# Mutating an antibody Fv against a Streptomyces DUF2795 protein

The target was a DUF2795 domain-containing protein from Streptomyces. The site considered here was a largely helical surface with adjoining loops.

Target sequence: MGKINNPIELQKALGGVDYPADRDTLVENAKKKGAKEEVVKELSALKKDRFDGPDDVSRAVFGKGG

Starting Fv: VH: QVQLVQSGAEMKKPGASVKVSCKASGYTLTHSVIHWVRQAPGQGLEWMGWIIFHIDKANYAQKFQDWVTMTRDTSINTAYMELRLRSDDTAVYYCARFNLGTDDNYLGDWGQGTLVTVSS VL: DIQMTQSPSFLSASVGDRVTITCRASQGIDDDLAWYQQKPGKAPKLLIYAASSLQRGVPSRFGGSGSGTEFTLTISSLQPEDFATYYCQQYYSLPLTFGPGTKVEIK

Folding the sequences together gives this model.
Amino acid sequence: MGKINNPIELQKALGGVDYPADRDTLVENAKKKGAKEEVVKELSALKKDRFDGPDDVSRAVFGKGG
Amino acid sequence: QVQLVQSGAEMKKPGASVKVSCKASGYTLTHSVIHWVRQAPGQGLEWMGWIIFHIDKANYAQKFQDWVTMTRDTSINTAYMELRLRSDDTAVYYCARFNLGTDDNYLGDWGQGTLVTVSS
Amino acid sequence: DIQMTQSPSFLSASVGDRVTITCRASQGIDDDLAWYQQKPGKAPKLLIYAASSLQRGVPSRFGGSGSGTEFTLTISSLQPEDFATYYCQQYYSLPLTFGPGTKVEIK
Repeated sequence: MGKINNPIELQKALGGVDYPADRDTLVENAKKKGAKEEVVKELSALKKDRFDGPDDVSRAVFGKGG
Repeated sequence: QVQLVQSGAEMKKPGASVKVSCKASGYTLTHSVIHWVRQAPGQGLEWMGWIIFHIDKANYAQKFQDWVTMTRDTSINTAYMELRLRSDDTAVYYCARFNLGTDDNYLGDWGQGTLVTVSS
Repeated sequence: DIQMTQSPSFLSASVGDRVTITCRASQGIDDDLAWYQQKPGKAPKLLIYAASSLQRGVPSRFGGSGSGTEFTLTISSLQPEDFATYYCQQYYSLPLTFGPGTKVEIK
């Protein structure tokens, strides 16, 4: 089970990110914040590569397959 | 200062449903995750679930999975928790929020609570 | 599910005392622990998140420590307004769970 299902984990991983941000920036920030391996893996696997804000990331992680 | 205002106390019978509202004053809930937590009289706190406001996606504690529905209405900046009541569901029901993407304010904002009394 | 316990369940202390409350998790939760204060008739108030981070606006006499399975909340100099029940809560995994609470009375 590699999916994030707790939004608190996502908030921890995204703290301090400057938007717009690309996927690699999110992944680097998550590692810097000590996010769990499954969070880092989920962010790395996102199909979208440009994020305009934390809502945009949350939609990609938790949203239906848009 | 963010303030979450909940709907007023309810008195219900077993088998009825209650729908509790939680409206933000002065700020938008767009970036928020809303948790619902209850507290039976003289008891501790029990997490019921959460809803991610901007995508209308909820996750429920297994205990409540068949009994609770969490929704929201973006046009009036309000979250809802609807519960099909049983005789042991008397409690104060709280909403609480945090915003995604900030470095602070985890579960820092709570509503005042809504007493739901179930009389048999 | 991760079970949370607290000790003591109840304590009585004087103004100015140092108070320590312990919270234990049934499995490792890293530092994914919050502390809340609740006064009678009021909603819980967040004091500490990430085991040791002080929430904005919370007096500096409150402090948290610990990681893994054992955590403490310390009030360095108890004040009359600190009469309350204190809850820990883990947010490491779903379902989110709270400790049973520690009631603090002021002599």

All structures and binding outcomes here were computed, and none came from an assay. Antibody residues carry HC (heavy chain) or LC (light chain) and are numbered sequentially along each chain. Unprefixed residues belong to the target. Each step was compared with the current lead, initially the starting Fv.

## Step 1: HC F98->L / LC Y91->T

These CDR-H3 and CDR-L3 mutations were computed to be favorable and were kept. The starting Fv had no reliable placement on the target. Now HC L98 packed against P7, I8 and Q11, while LC T91 met I8 and hydrogen-bonded to N6 through its backbone. Shrinking two aromatic residues may have made room for I8.

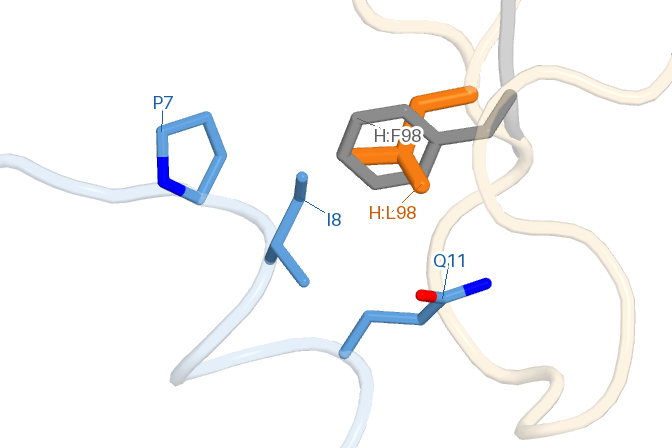
HC F98->L is shown with the old side chain gray, the new one orange, and target P7, I8 and Q11 blue. Only one of the repeated predictions is pictured each time, with dashes for its possible hydrogen bonds; the text counts only contacts that most of the models share.

## Step 2: HC T30->K / HC L100->N

This variant ranked far lower and was dropped. HC T30 in CDR-H1 had only grazed D55, and HC L100 in CDR-H3 had brushed P7, Q11, P54 and S58. No dependable binding mode remained, a loss those light contacts did not explain.

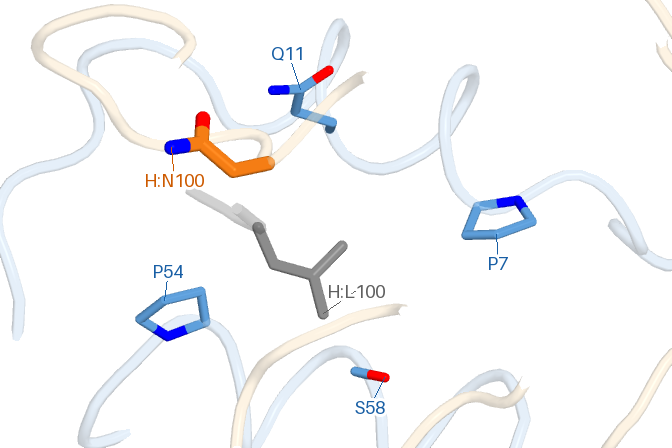
HC L100->N is overlaid on the lead's pose near target P7, Q11, P54 and S58.

## Step 3: HC W50->S / LC Y92->P

The predicted effect was strongly negative, so the current lead stood. HC W50 in CDR-H2 had rested on P7, and LC Y92 in CDR-L3 had held K36 by packing and a backbone hydrogen bond. The variant could not be placed reliably. Serine lacks tryptophan's broad face and proline constrains the backbone, so either could have been responsible.

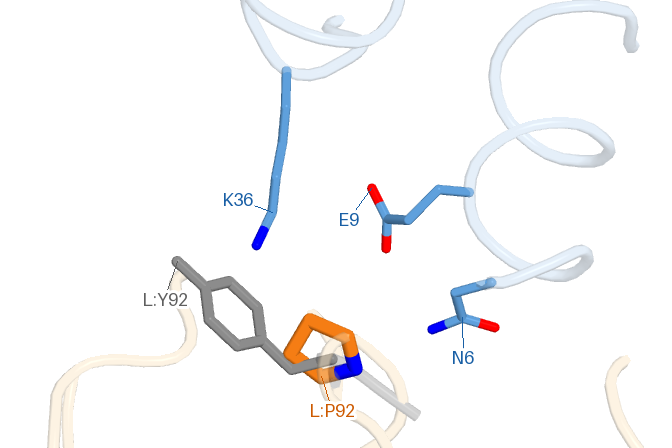
LC Y92->P appears with target N6, E9 and K36.

## Step 4: HC N105->H / LC L94->V

The modelled interface improved greatly, and both mutations were carried forward. In CDR-H3, HC H105 traded a backbone hydrogen bond to Q11 for packing against Q11 and K12. In CDR-L3, LC V94 retained leucine's contacts with N5 and N6.

Elsewhere, HC H31 gained a hydrogen bond to D55 and HC W50 one to the N5 backbone, while HC D103 lost a salt bridge to K33 and HC Y106 left I8. The benefit may thus have come from adjustments across the interface.

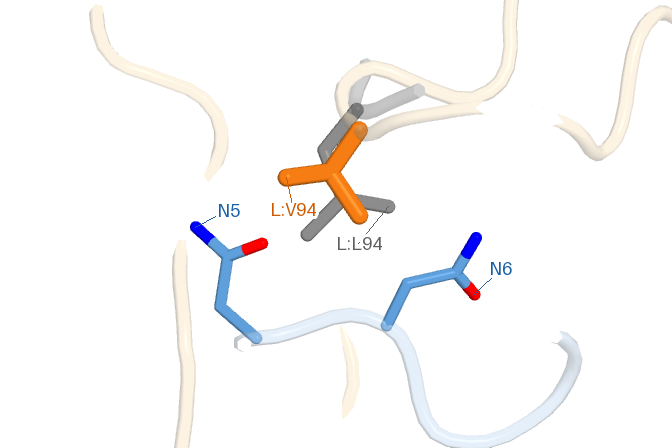
LC L94->V is drawn beside target N5 and N6.

## Step 5: HC H35->S / HC D103->Y

This pair was predicted to diminish binding sharply and was discarded. HC S35 in CDR-H1 lost a faint contact with I8. HC D103 in CDR-H3 had lain against G15 and hydrogen-bonded to the G16 backbone, whereas tyrosine bonded to K33. The antibody shifted and HC W50 lost N5, perhaps because the bulky ring fitted the glycine loop poorly.

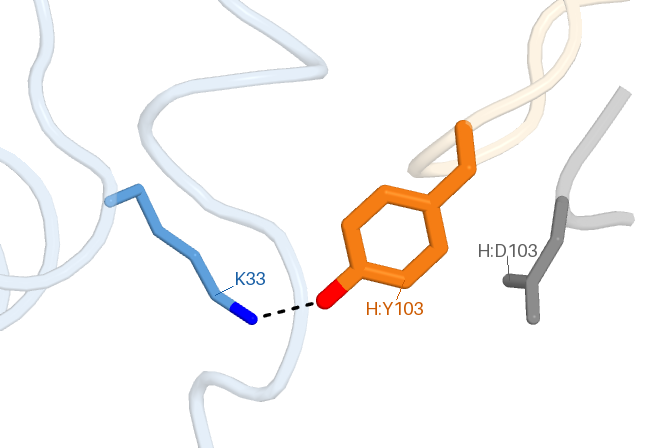
HC D103->Y is shown near target K33, with the earlier binder overlaid on the new pose.

## Step 6: HC I52->V / HC T102->I

The design ranked much lower and was set aside. HC V52 in CDR-H2 still reached F62, but HC I102 in CDR-H3 lost its backbone hydrogen bond to Q11. The bond from HC H31 to D55 also vanished, and LC D32 approached the like-charged E9. A larger nonpolar residue may have unsettled CDR-H3.

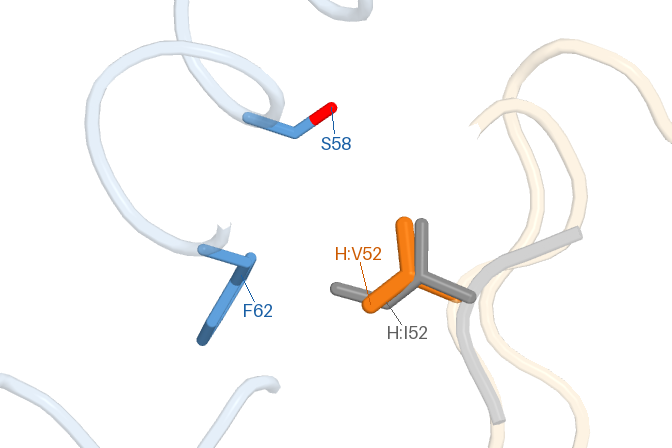
HC I52->V appears beside target S58 and F62.

## Step 7: LC Y92->W / LC L96->H

These CDR-L3 mutations were computed to be highly unfavorable and were not kept. The LC Y92 backbone had bonded to N6 and K36, and LC L96 had skimmed N6 and I8. Afterwards the complex had no clear arrangement, possibly because the bulkier rings crowded this loop.

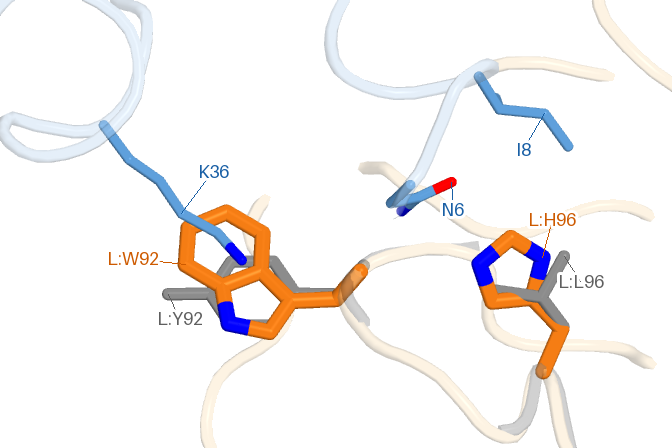
LC Y92->W / LC L96->H is overlaid on the lead's pose with target N6, I8 and K36.

## Step 8: HC N59->D / HC L98->Y

The modelled interface deteriorated markedly, leaving the current lead in place. HC position 59 in CDR-H2 only grazed N5 either way. HC Y98 added a hydrogen bond to the I8 backbone but gave up P7, and HC W50 lost N5 and F62. Together with step 1, this suggested that an aromatic ring was too large at HC position 98.

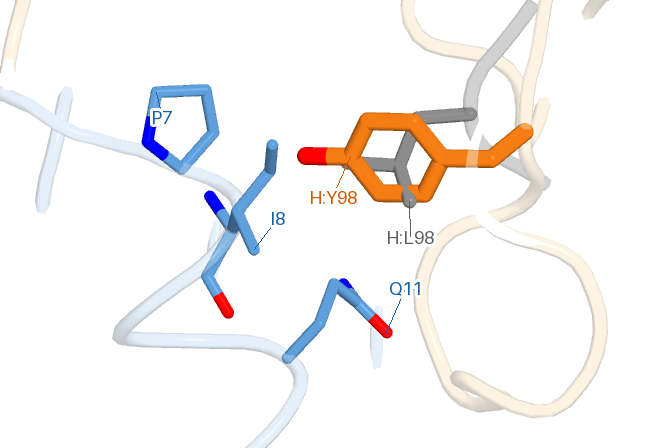
HC L98->Y is drawn with target P7, I8 and Q11.

## Step 9: HC T30->I / HC I52->M

The pair was predicted to boost binding and entered the current lead. HC position 30 made no lasting contact before or after. HC I52 had reached only F62, whereas methionine covered P7, S58 and F62. Its longer, flexible chain was the likelier contributor, although it was not tested alone.

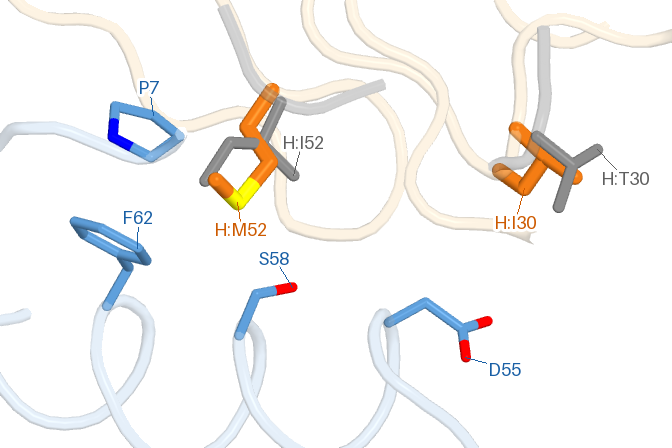
HC T30->I / HC I52->M appears with target P7, D55, S58 and F62.

## Step 10: HC D104->N / LC D31->Q

The predicted effect was heavily negative, and both aspartates stayed. LC Q31 in CDR-L1 lost the salt bridge to K12, which a neutral amide cannot form. In CDR-H3, HC N104 and HC T102 both lost backbone hydrogen bonds to Q11. Either kind of loss could have mattered.

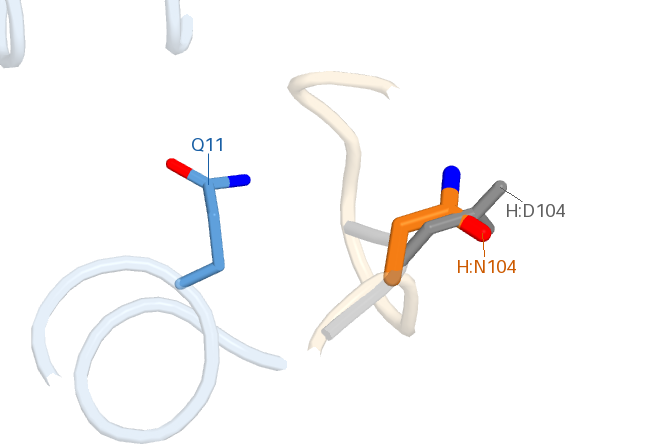
HC D104->N is shown beside target Q11.

## Step 11: HC F53->I / HC L98->Q / HC N99->D / HC T102->S

This variant ranked higher and became the current lead. HC Q98 kept leucine's packing on P7 and I8 and added hydrogen bonds to Q11 and the P7 backbone. A slim chain with a polar tip plausibly suited this mixed surface, though its contribution was not isolated. HC D99 and HC S102 preserved backbone bonds to Q11, and HC position 53 in CDR-H2 stayed out of steady contact.

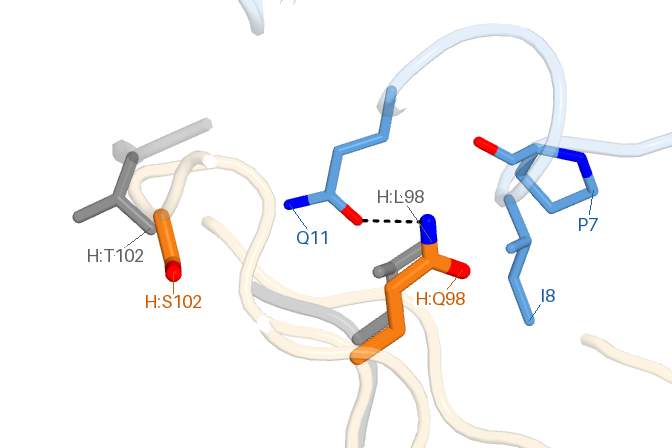
HC L98->Q / HC T102->S is drawn with target P7, I8 and Q11.

## Step 12: HC N59->Y / HC L100->P

These mutations were computed to be very unfavorable and were rejected. HC N59 had lightly touched N5, and HC L100 had skimmed Q11, P54, D55 and S58. As in step 2, a variant lacking this leucine had no reliable placement, hinting that it supported the shape of CDR-H3.

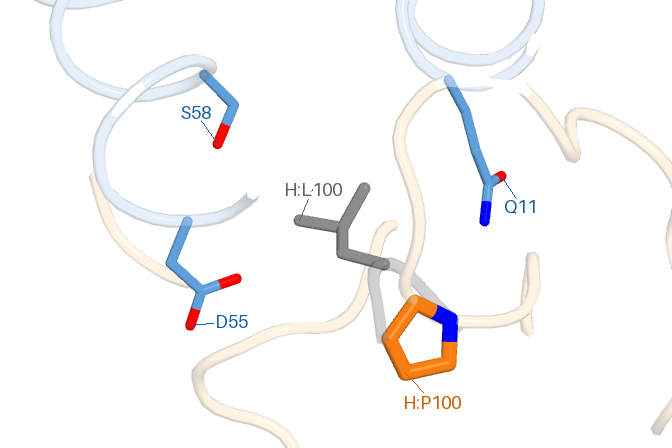
HC L100->P is overlaid on the lead's pose near target Q11, D55 and S58.

## Step 13: HC V33->F / HC H54->R / HC Q98->K / HC D99->Q

This set was predicted to diminish binding greatly and was dropped. HC V33 in CDR-H1 had packed against P7, HC H54 in CDR-H2 had bonded to S58 and the D55 backbone, and HC Q98 and HC D99 had held Q11. No convincing complex remained. Added bulk and positive charge at close contacts were plausible causes.

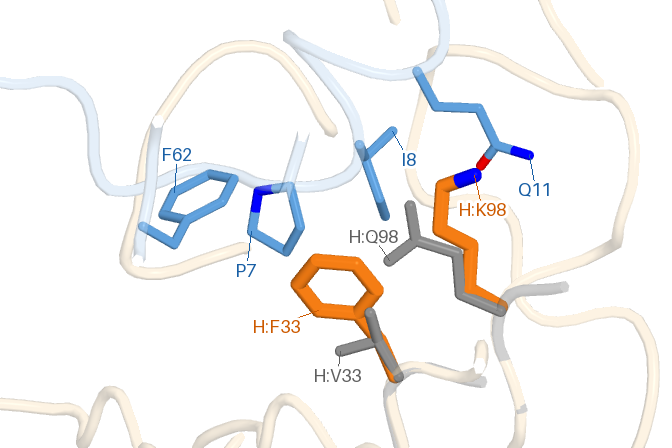
HC V33->F / HC Q98->K is overlaid on the lead's pose with target P7, I8, Q11 and F62.

## Step 14: HC I30->V / HC D103->E

The variant ranked about level, so the current lead was retained. HC V30 lost only a marginal contact with D55. HC E103 stopped packing on G15 but kept the bond to the G16 backbone, suggesting that either acidic side chain could serve.

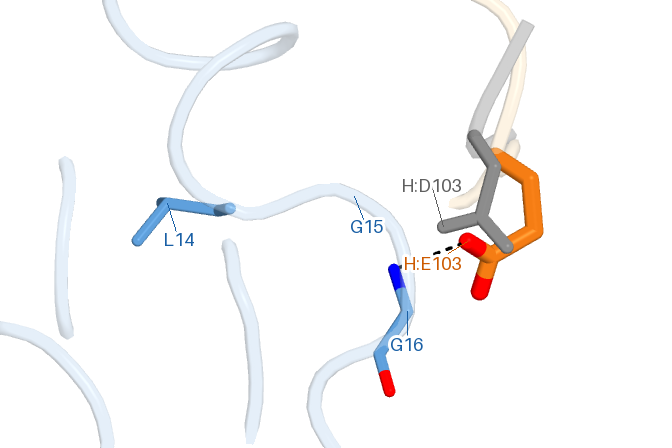
HC D103->E appears beside target L14, G15 and G16.

## Step 15: HC N59->M / HC S102->N

The predicted effect was roughly neutral, and neither mutation was adopted. HC M59 packed more fully against N5. HC N102 kept the backbone bond to Q11, as the similarly small, polar threonine and serine had.

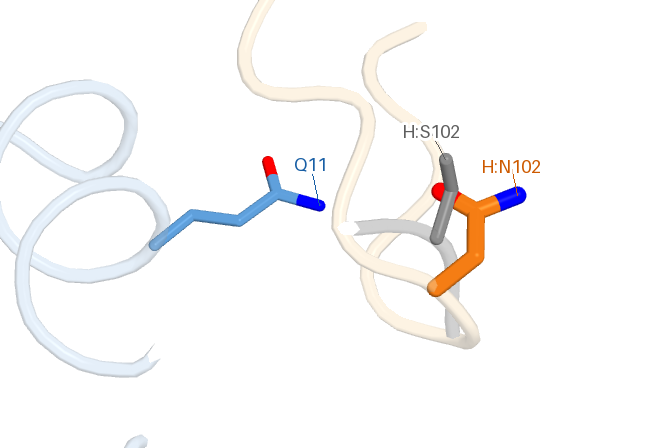
HC S102->N is shown with target Q11.

## Step 16: HC H31->D / HC Y106->H

Predicted binding was essentially unchanged, and the current lead stood. HC D31 in CDR-H1 lost histidine's packing and hydrogen bond with D55, while HC H106 in CDR-H3 gained faint contacts with I8 and Q11. That bond to D55 therefore seemed dispensable, unless the second mutation compensated.

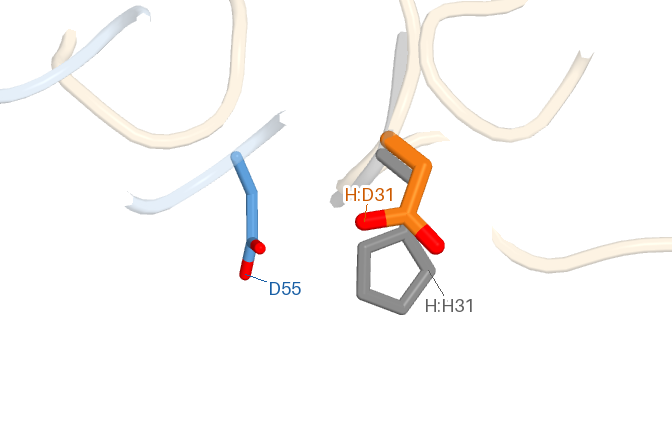
HC H31->D is drawn near target D55.

## The final design

The best design came from step 11 and ranked far higher than the start, with a confidently modelled interface. It carried HC T30->I / I52->M / F53->I / F98->Q / N99->D / T102->S / N105->H and LC Y91->T / L94->V.

Final Fv: VH: QVQLVQSGAEMKKPGASVKVSCKASGYTLIHSVIHWVRQAPGQGLEWMGWIMIHIDKANYAQKFQDWVTMTRDTSINTAYMELRLRSDDTAVYYCARQDLGSDDHYLGDWGQGTLVTVSS VL: DIQMTQSPSFLSASVGDRVTITCRASQGIDDDLAWYQQKPGKAPKLLIYAASSLQRGVPSRFGGSGSGTEFTLTISSLQPEDFATYYCQQTYSVPLTFGPGTKVEIK

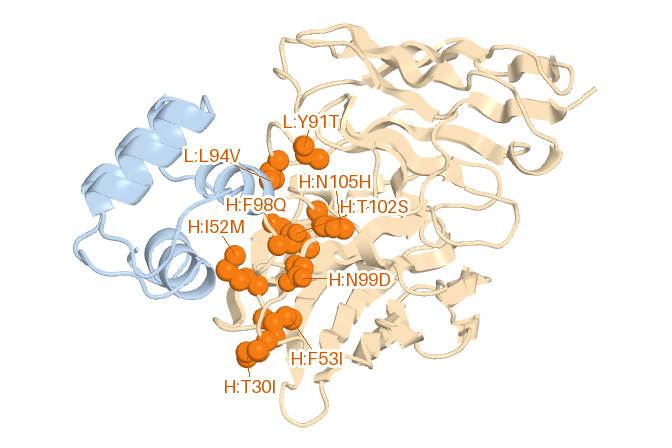
The whole final complex shows the target in pale blue, the binder in pale orange, and side chains changed from the start as orange spheres.

## What the predictions favored

At the center, the predictions favored compact side chains around target P7, I8 and Q11: glutamine or leucine at HC 98, supported by HC V33, HC H35, HC L107 and LC T91. The CDR-H3 backbone bonded to Q11, with a small polar residue preferred at HC 102.

Around this core, they favored hydrophobic HC W50, HC M52 and HC I55 against F62, and hydrogen bonding from HC H54 to D55 and S58. They also favored an acid at HC 103 for the G16 backbone, LC D31 and LC D32 opposite K12, and LC Y92 and LC V94 along N5, N6 and K36.

The changes to avoid, each seen only in combination, were aromatics or lysine at HC 98, isoleucine at HC 102, tyrosine at HC 103, replacement of HC W50, HC L100 or LC Y92, and loss of the charges at LC D31 and HC D104.